The target is a bacterial archease. The site on it is formed mainly by strand residues, with a neighbouring stretch of helix and a loop residue, and the binder is a 112-residue nanobody (VHH).

Target sequence: MSEHTGYEILEHTADKGVRAWGRTLEELFENASRGMYRLVVDPAGKQADVILPVQVEVPDPLDRSDLLVKWLRELIYLTDVQKVVFIDFTVHRVTETTVEGEARGVTVQDNSMLDGAPVKAVTYHGLRLEQTPKGWEAEFYVYV

Starting nanobody: EVQLVESGGGLVQAGGSLRLSCVASGIDLSNSYTAWYRQPPGNERDWVATIYNSLTAYADSVKGRFTVSRDNAKNTLYLQMNSLEPEDTATYYCWDVKSAIWGQGTLVTVSS

Backbone model:
């Protein structure tokens, strides 16, 4: 991961955490998504067999961190309902109320095809999203 | 009994156009992720385009030439293919992401 864009996994006894950063909000959202899905699957050597266009609209968000949680929860929902595990992401635009992008994934039959446990929820506990001198940074926690 | 039936394939000269249809029964395509795939002769099935309501995504090789759309009243998915090239020759399939159901396919042959 470069110092300007990337993510890292934060290990704790009860919850898994992700720290992500990027030069733009779009990069941050992409890296947050990558970090979350790295808990589920190792993308190395895998090829996406479908791309899903994804949009989240939050008409009255509390702040940008609310958009991030809603975006990540939408990805979890799509994995559950559409049986697609995502291995990469492109975020085209983050506005004050919307997130728009694409998720690239592998269709799966059951959890035995995963490298880790599925993410069940993204929590607001420990959530932060901040502008920094070099861009944007976020930290969030998930329940597996 | 979920079924997807593709039609509209055929022989067309390079530069030409075709419109493929996929009629669904047993599922409601409204609010469903549905996609077009293609399998060139002797090759694996490749993703072409996905649609969910007004949202679309396209493979780079078809962007600007192909348009996916849906008519909810007819429960039908379409693929408008313009500026066809010989490399577009393939059997085209529609696919419902959630149910993982494939159609039987429709053959498109693009001659030079």
């Amino acid at each position: 991961m470069s110092e300007h864009t990337g993510y890292e996994i934060l290990e704790h006894t009860a919850d898994k955490g992700v720290r992500a950063w990027g030069r733009t909000l779009e990069e941050l959202f992409e890296n947050a998504s990558r970090g979350m899905y790295r808990l589920v699957v190792d993308p190395a050597g895998k090829q996406a067999d479908v791309i899903l266009p994804v949009q989240v609209e939050v008409p009255d968000p509390l702040d940008r961190s609310d958009l991030l949680v809603k975006w990540l929860r939408e990805l979890i929902y799509l994995t559950d309902v559409q049986k697609v595990v995502f291995i990469d992401f492109t975020v085209h635009r983050v506005t004050e109320t919307t997130v728009e992008g694409e998720a690239r994934g592998v269709t799966v039959q059951d959890n035995s095809m995963l490298d880790g446990a599925p993410v069940k929820a993204v929590t607001y506990h420990g959530l932060r999203l901040e502008q920094t001198p070099k861009g944007w940074e976020a930290e969030f926690y998930v329940y597996v | 009994e979920v079924q997807l039936v593709e039609s509209g394939g055929g022989l067309v000269q390079a530069g030409g156009s075709l419109r493929l249809s996929c009629v669904a029964s047993g599922i409601d395509l409204s609010n469903s992720y549905t996609a077009w795939y293609r399998q060139p002769p002797g090759n694996e099935r490749d993703w072409v385009a996905t649609i969910y309501n007004s949202l679309t995504a396209y493979a780079d090789s078809v962007k600007g030439r192909f348009t996916v759309s849906r008519d909810n009243a007819k429960n039908t998915l379409y693929l408008q293919m313009n500026s066809l090239e010989p490399e577009d020759t393939a059997t085209y399939y529609c696919w419902d992401v959630k149910s993982a159901i494939w159609g039987q396919g429709t053959l498109v042959t693009v001659s030079s």

All structures and binding outcomes described here are computed, not measured. Numbering is sequential along each chain and follows no antibody scheme.

The site centres on the target strand from D49 to Q55, with L78, V81 and Q82 in the helix, K83 in the loop, and the further strand residues V84 and E102. The starting nanobody meets it with all three CDR loops and with the framework, where Y37 hydrogen-bonds to the backbone of target D49 and W47 rests against target V50 and I51. Each mutant is made from, and compared with, the best design so far, called the working design.

## Mutant 1: Y33Q

Y33Q in CDR1 makes predicted binding far weaker. The tyrosine lies against target L52, P53, L78 and Q82, bridging strand and helix, and hydrogen-bonds to the P53 backbone. With glutamine, no reliable binding pose emerges. Glutamine can form hydrogen bonds but probably cannot replace the ring's broad packing surface.

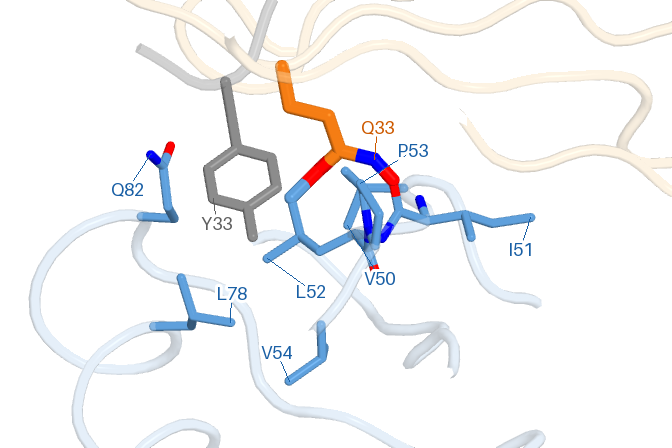
Y33Q beside target L52, P53, L78 and Q82, with the old side chain gray, the new one orange and target residues blue. Each close-up shows one of several predicted models, with close polar atoms joined by dashes; some don't hold up in repeat predictions, and the text doesn't count them.

## Mutant 2: D28T+V97Q+K98L

D28T+V97Q+K98L ranks far worse, and the nanobody cannot be placed with confidence. D28 in CDR1 has no lasting contact to lose, while in CDR3, K98 only grazes target V81 and Q82 and V97 rests on target L52. Putting a polar amide against that leucine is a plausible cause, although V97Q is not tested alone.

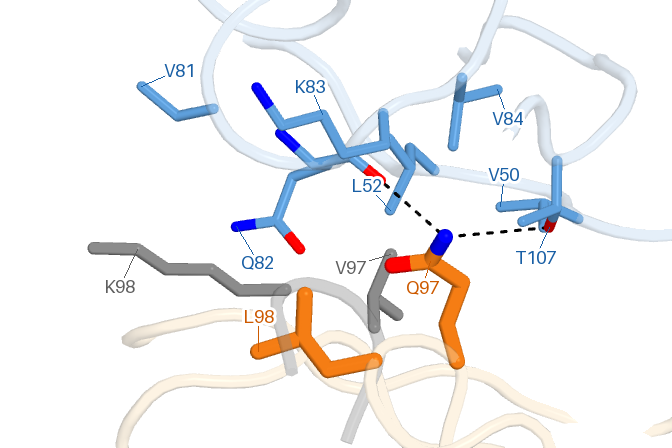
V97Q and K98L near target L52, V81 and Q82.

## Mutant 3: Y33R+L55E+K98M

Y33R+L55E+K98M comes out far behind in the prediction, with no dependable pose. Charged side chains replace both the bridging tyrosine and CDR2's L55, which lies along target P53, V54 and Q55. These largely nonpolar patches probably offer little compensation for burying a charge. The share of K98M is unknown.

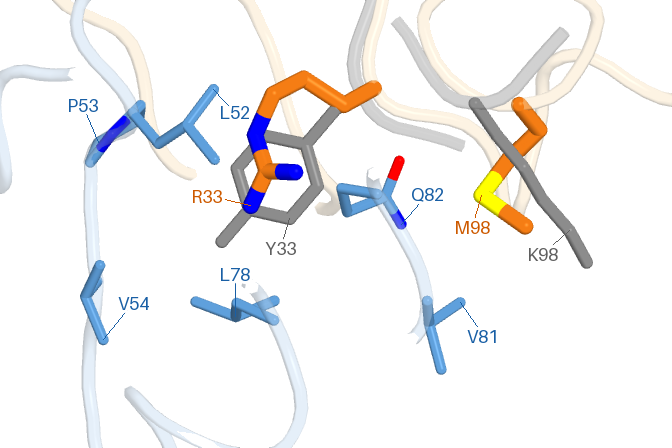
Y33R and K98M, laid onto the working design's pose, near target P53, L78, V81 and Q82.

## Mutant 4: K98Q

With K98Q alone, predicted binding is weaker. The lysine's glancing contact with target V81 and Q82 gives way to a backbone hydrogen bond to Q82, but the adjacent binder V97 loses target L52. That nonpolar packing may be worth more than the new bond.

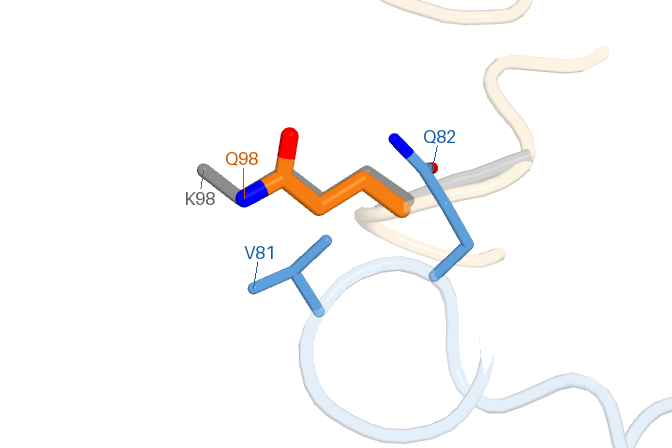
K98Q beside target V81 and Q82.

## Mutant 5: T56M+A57I+W95S

T56M+A57I+W95S ranks better and becomes the working design. In CDR2, A57 touches target P53 and E102, whereas isoleucine touches I51 and P53, a plausibly better hydrophobic match. Position 56 goes from marginal contact to none that persists. In CDR3, serine gives up the tryptophan's packing against target V50 and T107, and elsewhere binder Y37 and L55 lose packing against target D49 and V54, respectively. The contacts thus do not fully explain the gain, and no single substitution can be credited.

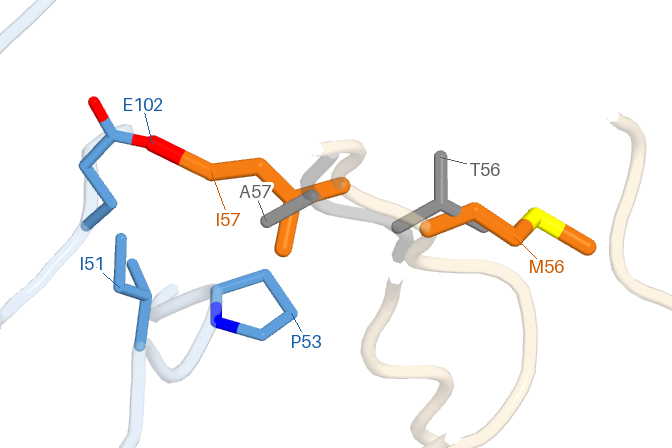
A57I and T56M near target I51, P53 and E102.

## Mutant 6: Y33F+L55R+I57Y

Predicted binding is far weaker for Y33F+L55R+I57Y, and its placement is uncertain. Phenylalanine keeps the ring at 33 but lacks the hydroxyl that can bond to the target P53 backbone. A charge at 55 and a bulky ring at 57 also replace aliphatic contacts with that proline, so the hydroxyl's importance remains unresolved.

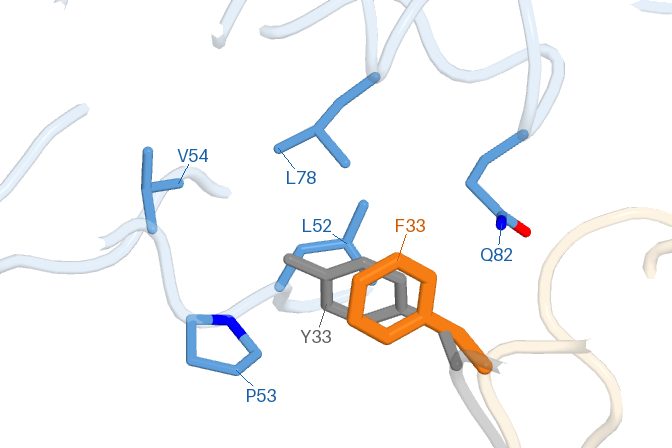
Y33F among target L52, P53, L78 and Q82.

## Mutant 7: Y33G+T50I+L55N

Y33G+T50I+L55N falls far behind in the prediction and yields no convincing complex. Binder T50, in CDR2, hydrogen-bonds to the backbone of target I51 and contacts L52 and P53. Isoleucine has no hydroxyl for such a bond. Meanwhile glycine removes the whole side chain at 33, and asparagine makes 55 polar, so all three may contribute.

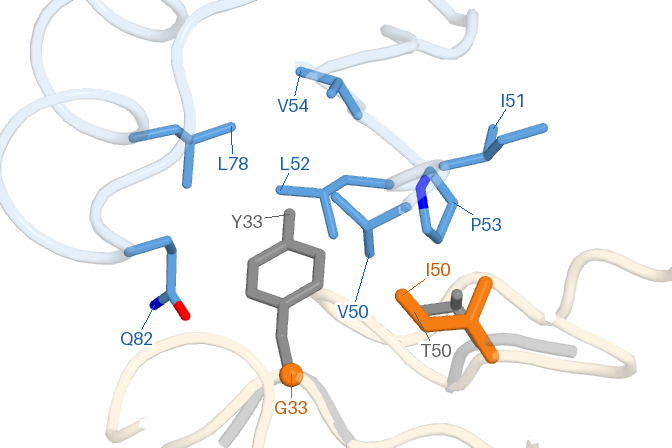
Y33G and T50I, laid onto the working design's pose, near target I51, L52, P53 and L78.

## Mutant 8: K98F

The single substitution K98F ranks worse. In the current working design, K98 lies against target V81 and Q82 and makes a backbone hydrogen bond to Q82. Phenylalanine instead contacts target L52, Q82 and V84, without that bond. Binder Y33 loses its hydrogen bond and its Q82 contact, and V97 loses target L52, suggesting that the new ring packs at its neighbours' expense.

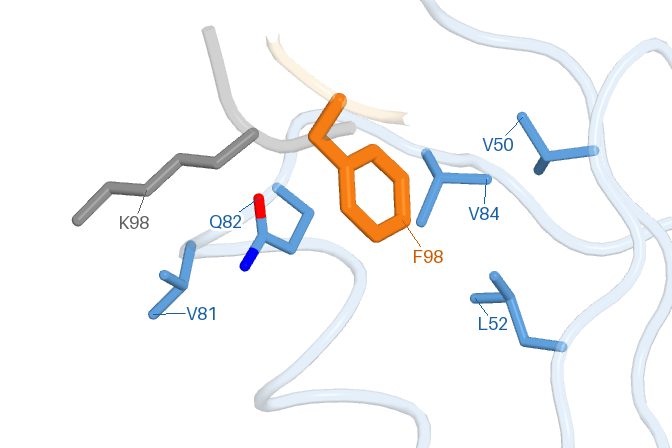
K98F with target L52, V81, Q82 and V84.

## Mutant 9: Y33H+T50I+L55H

For Y33H+T50I+L55H, predicted binding is much weaker, and no pose is well supported. Histidine is shorter than tyrosine and more polar than leucine, so it may fit poorly at both positions around target P53. T50I again removes the hydroxyl available to the target I51 backbone.

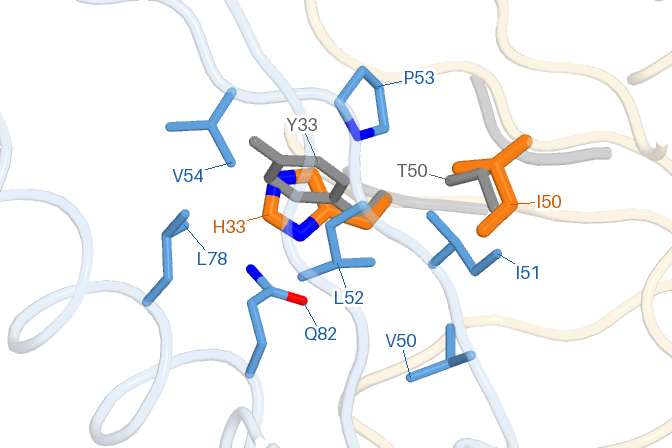
Y33H and T50I, laid onto the working design's pose, beside target I51, L52, P53 and Q82.

## Mutant 10: L55F

L55F comes out behind in the prediction. Leucine and phenylalanine both lie against target P53 and Q55, so the contacts do not explain the difference. The larger, flatter side chain gains no new partner.

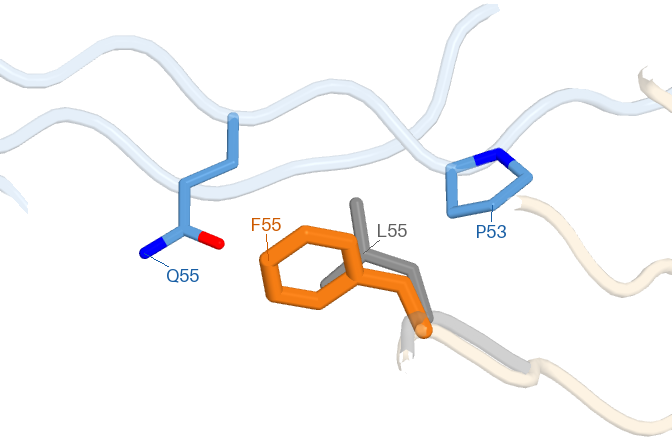
L55F against target P53 and Q55.

## Mutant 11: Y33V+I57N+V97M

Y33V+I57N+V97M ranks far worse, without a credible pose. Valine is probably too short to bridge strand and helix as Y33 does, and asparagine brings a polar group where I57 meets target I51 and P53. Methionine lengthens a side chain already in contact with target V50 and L52. These effects cannot be separated.

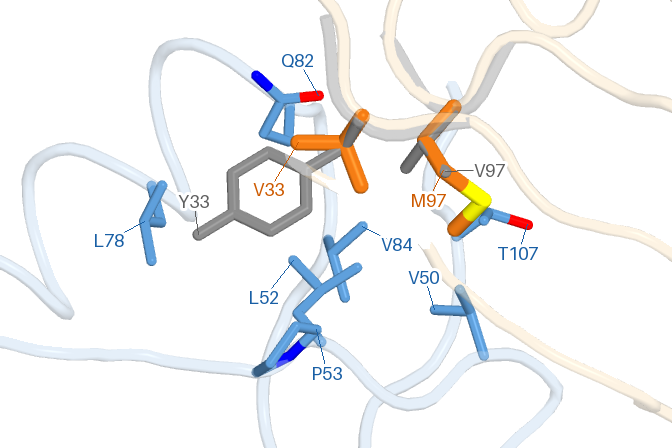
Y33V and V97M, laid onto the working design's pose, near target V50, L52, P53 and L78.

## Mutant 12: T50D+I57L+V97I

T50D+I57L+V97I greatly weakens predicted binding and leaves the pose unresolved. The substitutions at 57 and 97 keep aliphatic character, making T50D the sharpest chemical change. A charged aspartate cannot donate a hydrogen bond to the target I51 backbone as threonine can, and is costly to bury. Altered shape at the other two positions may also matter.

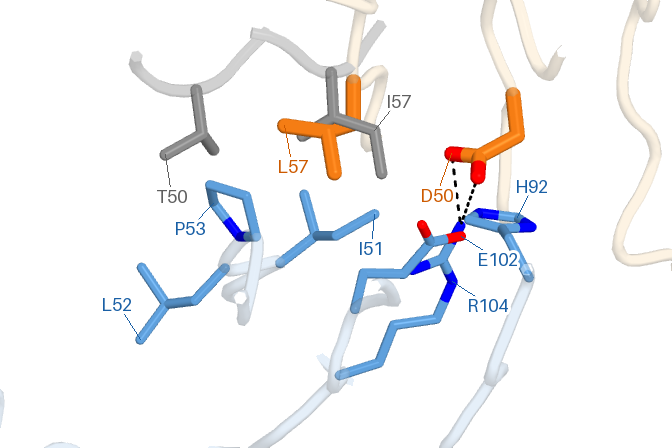
I57L and T50D near target I51, L52, P53 and E102.

## Mutant 13: L55E+I57L+V97T

The prediction puts L55E+I57L+V97T far behind, with no trustworthy placement. Glutamate introduces charge where L55 meets target P53 and Q55, and leucine moves the branch point at 57. Threonine preserves the shape of V97 but presents a hydroxyl to target V50 and L52. Reduced hydrophobic contact is a reasonable explanation.

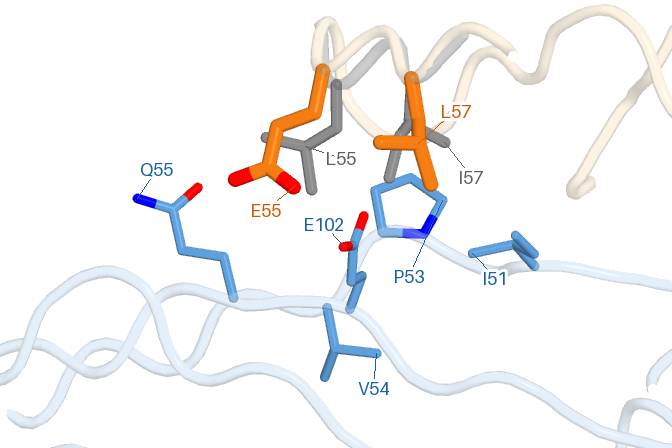
I57L and L55E, laid onto the working design's pose, near target I51, P53, Q55 and E102.

## Mutant 14: Y33S+L55Y+I57L

Y33S+L55Y+I57L ranks much worse and has no well-defined binding mode. All three original side chains contact target P53. Serine retains a hydroxyl at 33 but has neither the reach nor the surface of tyrosine, and an aromatic ring at 55 evidently does not rescue the combination.

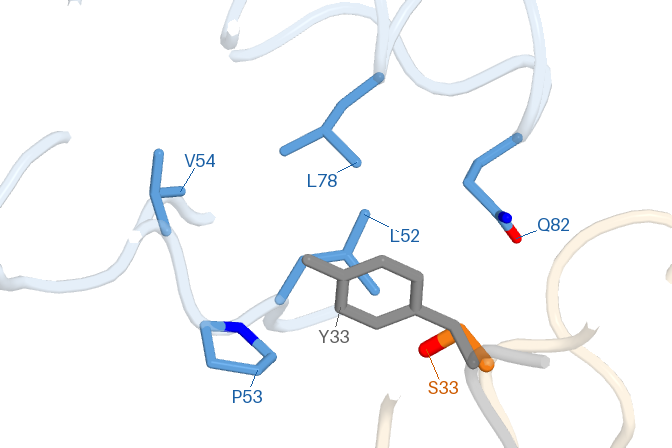
Y33S beside target L52, P53, L78 and Q82.

## Mutant 15: I57V

I57V makes predicted binding stronger and is carried into the working design. Valine keeps the isoleucine's contacts with target I51 and P53 and adds E102, which the original alanine also touches. One carbon smaller but still beta-branched, it appears large enough to reach I51 while fitting more closely against the strand surface. Here the gain belongs to one substitution.

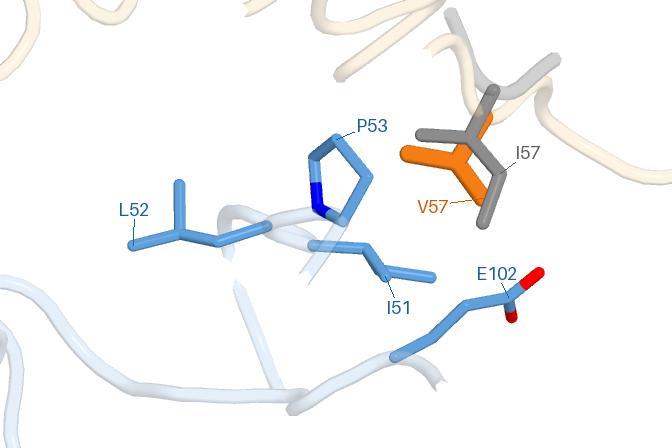
I57V with target I51, P53 and E102.

## Mutant 16: L55I+V57L+V97S

With L55I+V57L+V97S, predicted binding is far weaker and the complex is poorly defined. Serine removes the nonpolar surface that V97 presents to target L52. The two CDR2 substitutions preserve hydrophobicity but change the branching around target P53. Either kind of change could be responsible.

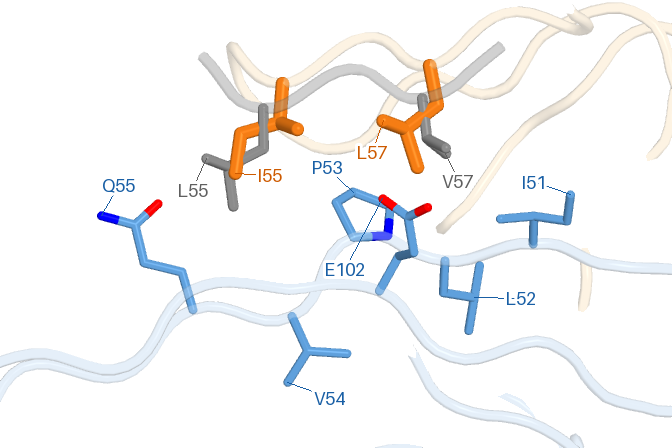
V57L and L55I near target I51, P53, Q55 and E102.

## Mutant 17: Y52L

Y52L in the binder's CDR2 ranks far worse. The tyrosine only brushes target P53, whereas leucine lies against P53, V54 and Q55, and the nanobody shifts. Binder N53 gains a hydrogen bond to target Q55, L55 reaches target E100, and V97 makes a backbone hydrogen bond to target Q82. However, Y33 loses target L52 and Q82, and Y37 loses its bond to the target D49 backbone. Despite little direct contact, Y52 may help maintain the orientation that these interactions need.

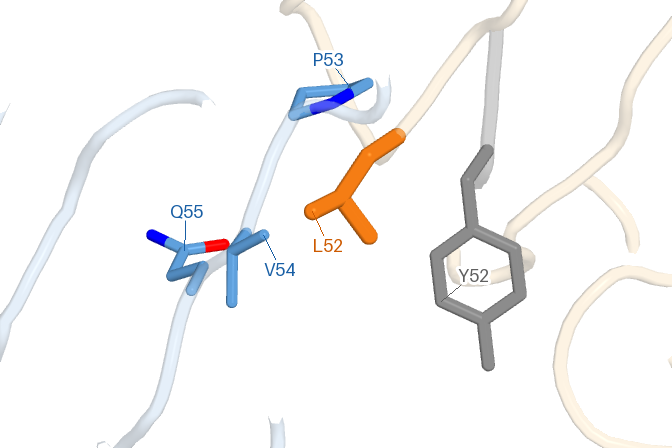
Y52L beside target P53, V54 and Q55.

## Mutant 18: M56T+V57L+S99A

M56T+V57L+S99A comes out behind in the prediction. Position 56 and CDR3 position 99 have little or no target contact before or after. Leucine at 57 keeps target P53 and E102 but loses I51, while target V50 loses binder W47 and gains V97. A poorer fit of leucine is plausible, though V57L is not isolated.

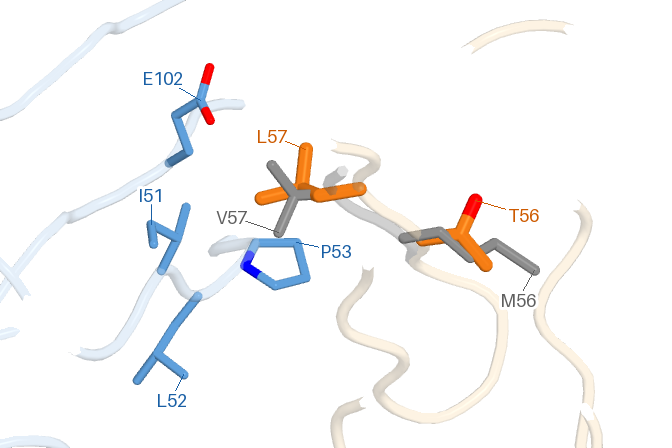
V57L and M56T near target I51, P53 and E102.

## The final design and the target's preferences

The best design overall is mutant 15, which differs from the start by T56M+A57V+W95S. It ranks far better than the starting nanobody, and its interface is predicted with confidence.

Final sequence: EVQLVESGGGLVQAGGSLRLSCVASGIDLSNSYTAWYRQPPGNERDWVATIYNSLMVYADSVKGRFTVSRDNAKNTLYLQMNSLEPEDTATYYCSDVKSAIWGQGTLVTVSS

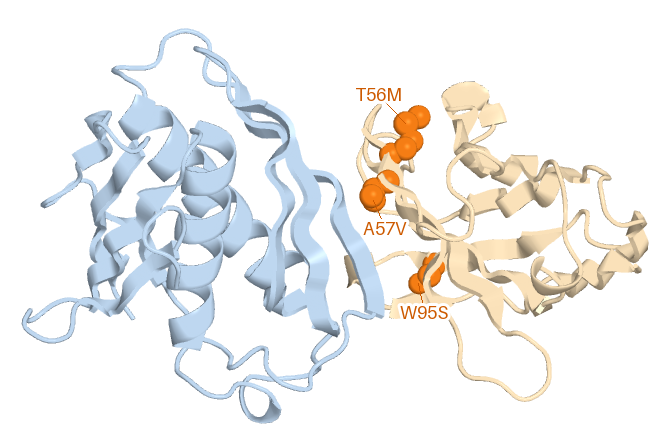
The final complex, with the target pale blue, the binder pale orange and side chains that differ from the start as orange spheres.

The predictions favor a binder that covers the nonpolar target stretch from V50 to P53 while hydrogen-bonding to the strand's backbone. Binder Y33, Y37 and T50 supply those bonds, with the Y33 ring also reaching the helix. Every mutant that alters 33 or 50 ranks far worse, although only Y33Q is tested alone. The framework aromatics Y37 and W47 contact the strand but are never varied.

Around these residues, the predictions favor aliphatic side chains of modest size: leucine at 55, valine at 57 and valine at 97. Lysine at 98, beside the helix, is preferred to glutamine or phenylalanine, and tyrosine at 52 to leucine. The predictions argue against extra bulk at 55 and, on the weaker evidence of combined substitutions, against polar or charged groups at 55, 57 and 97. They also disfavor new contacts that come at the cost of the existing packing on target L52 or the hydrogen bonds to the strand backbone.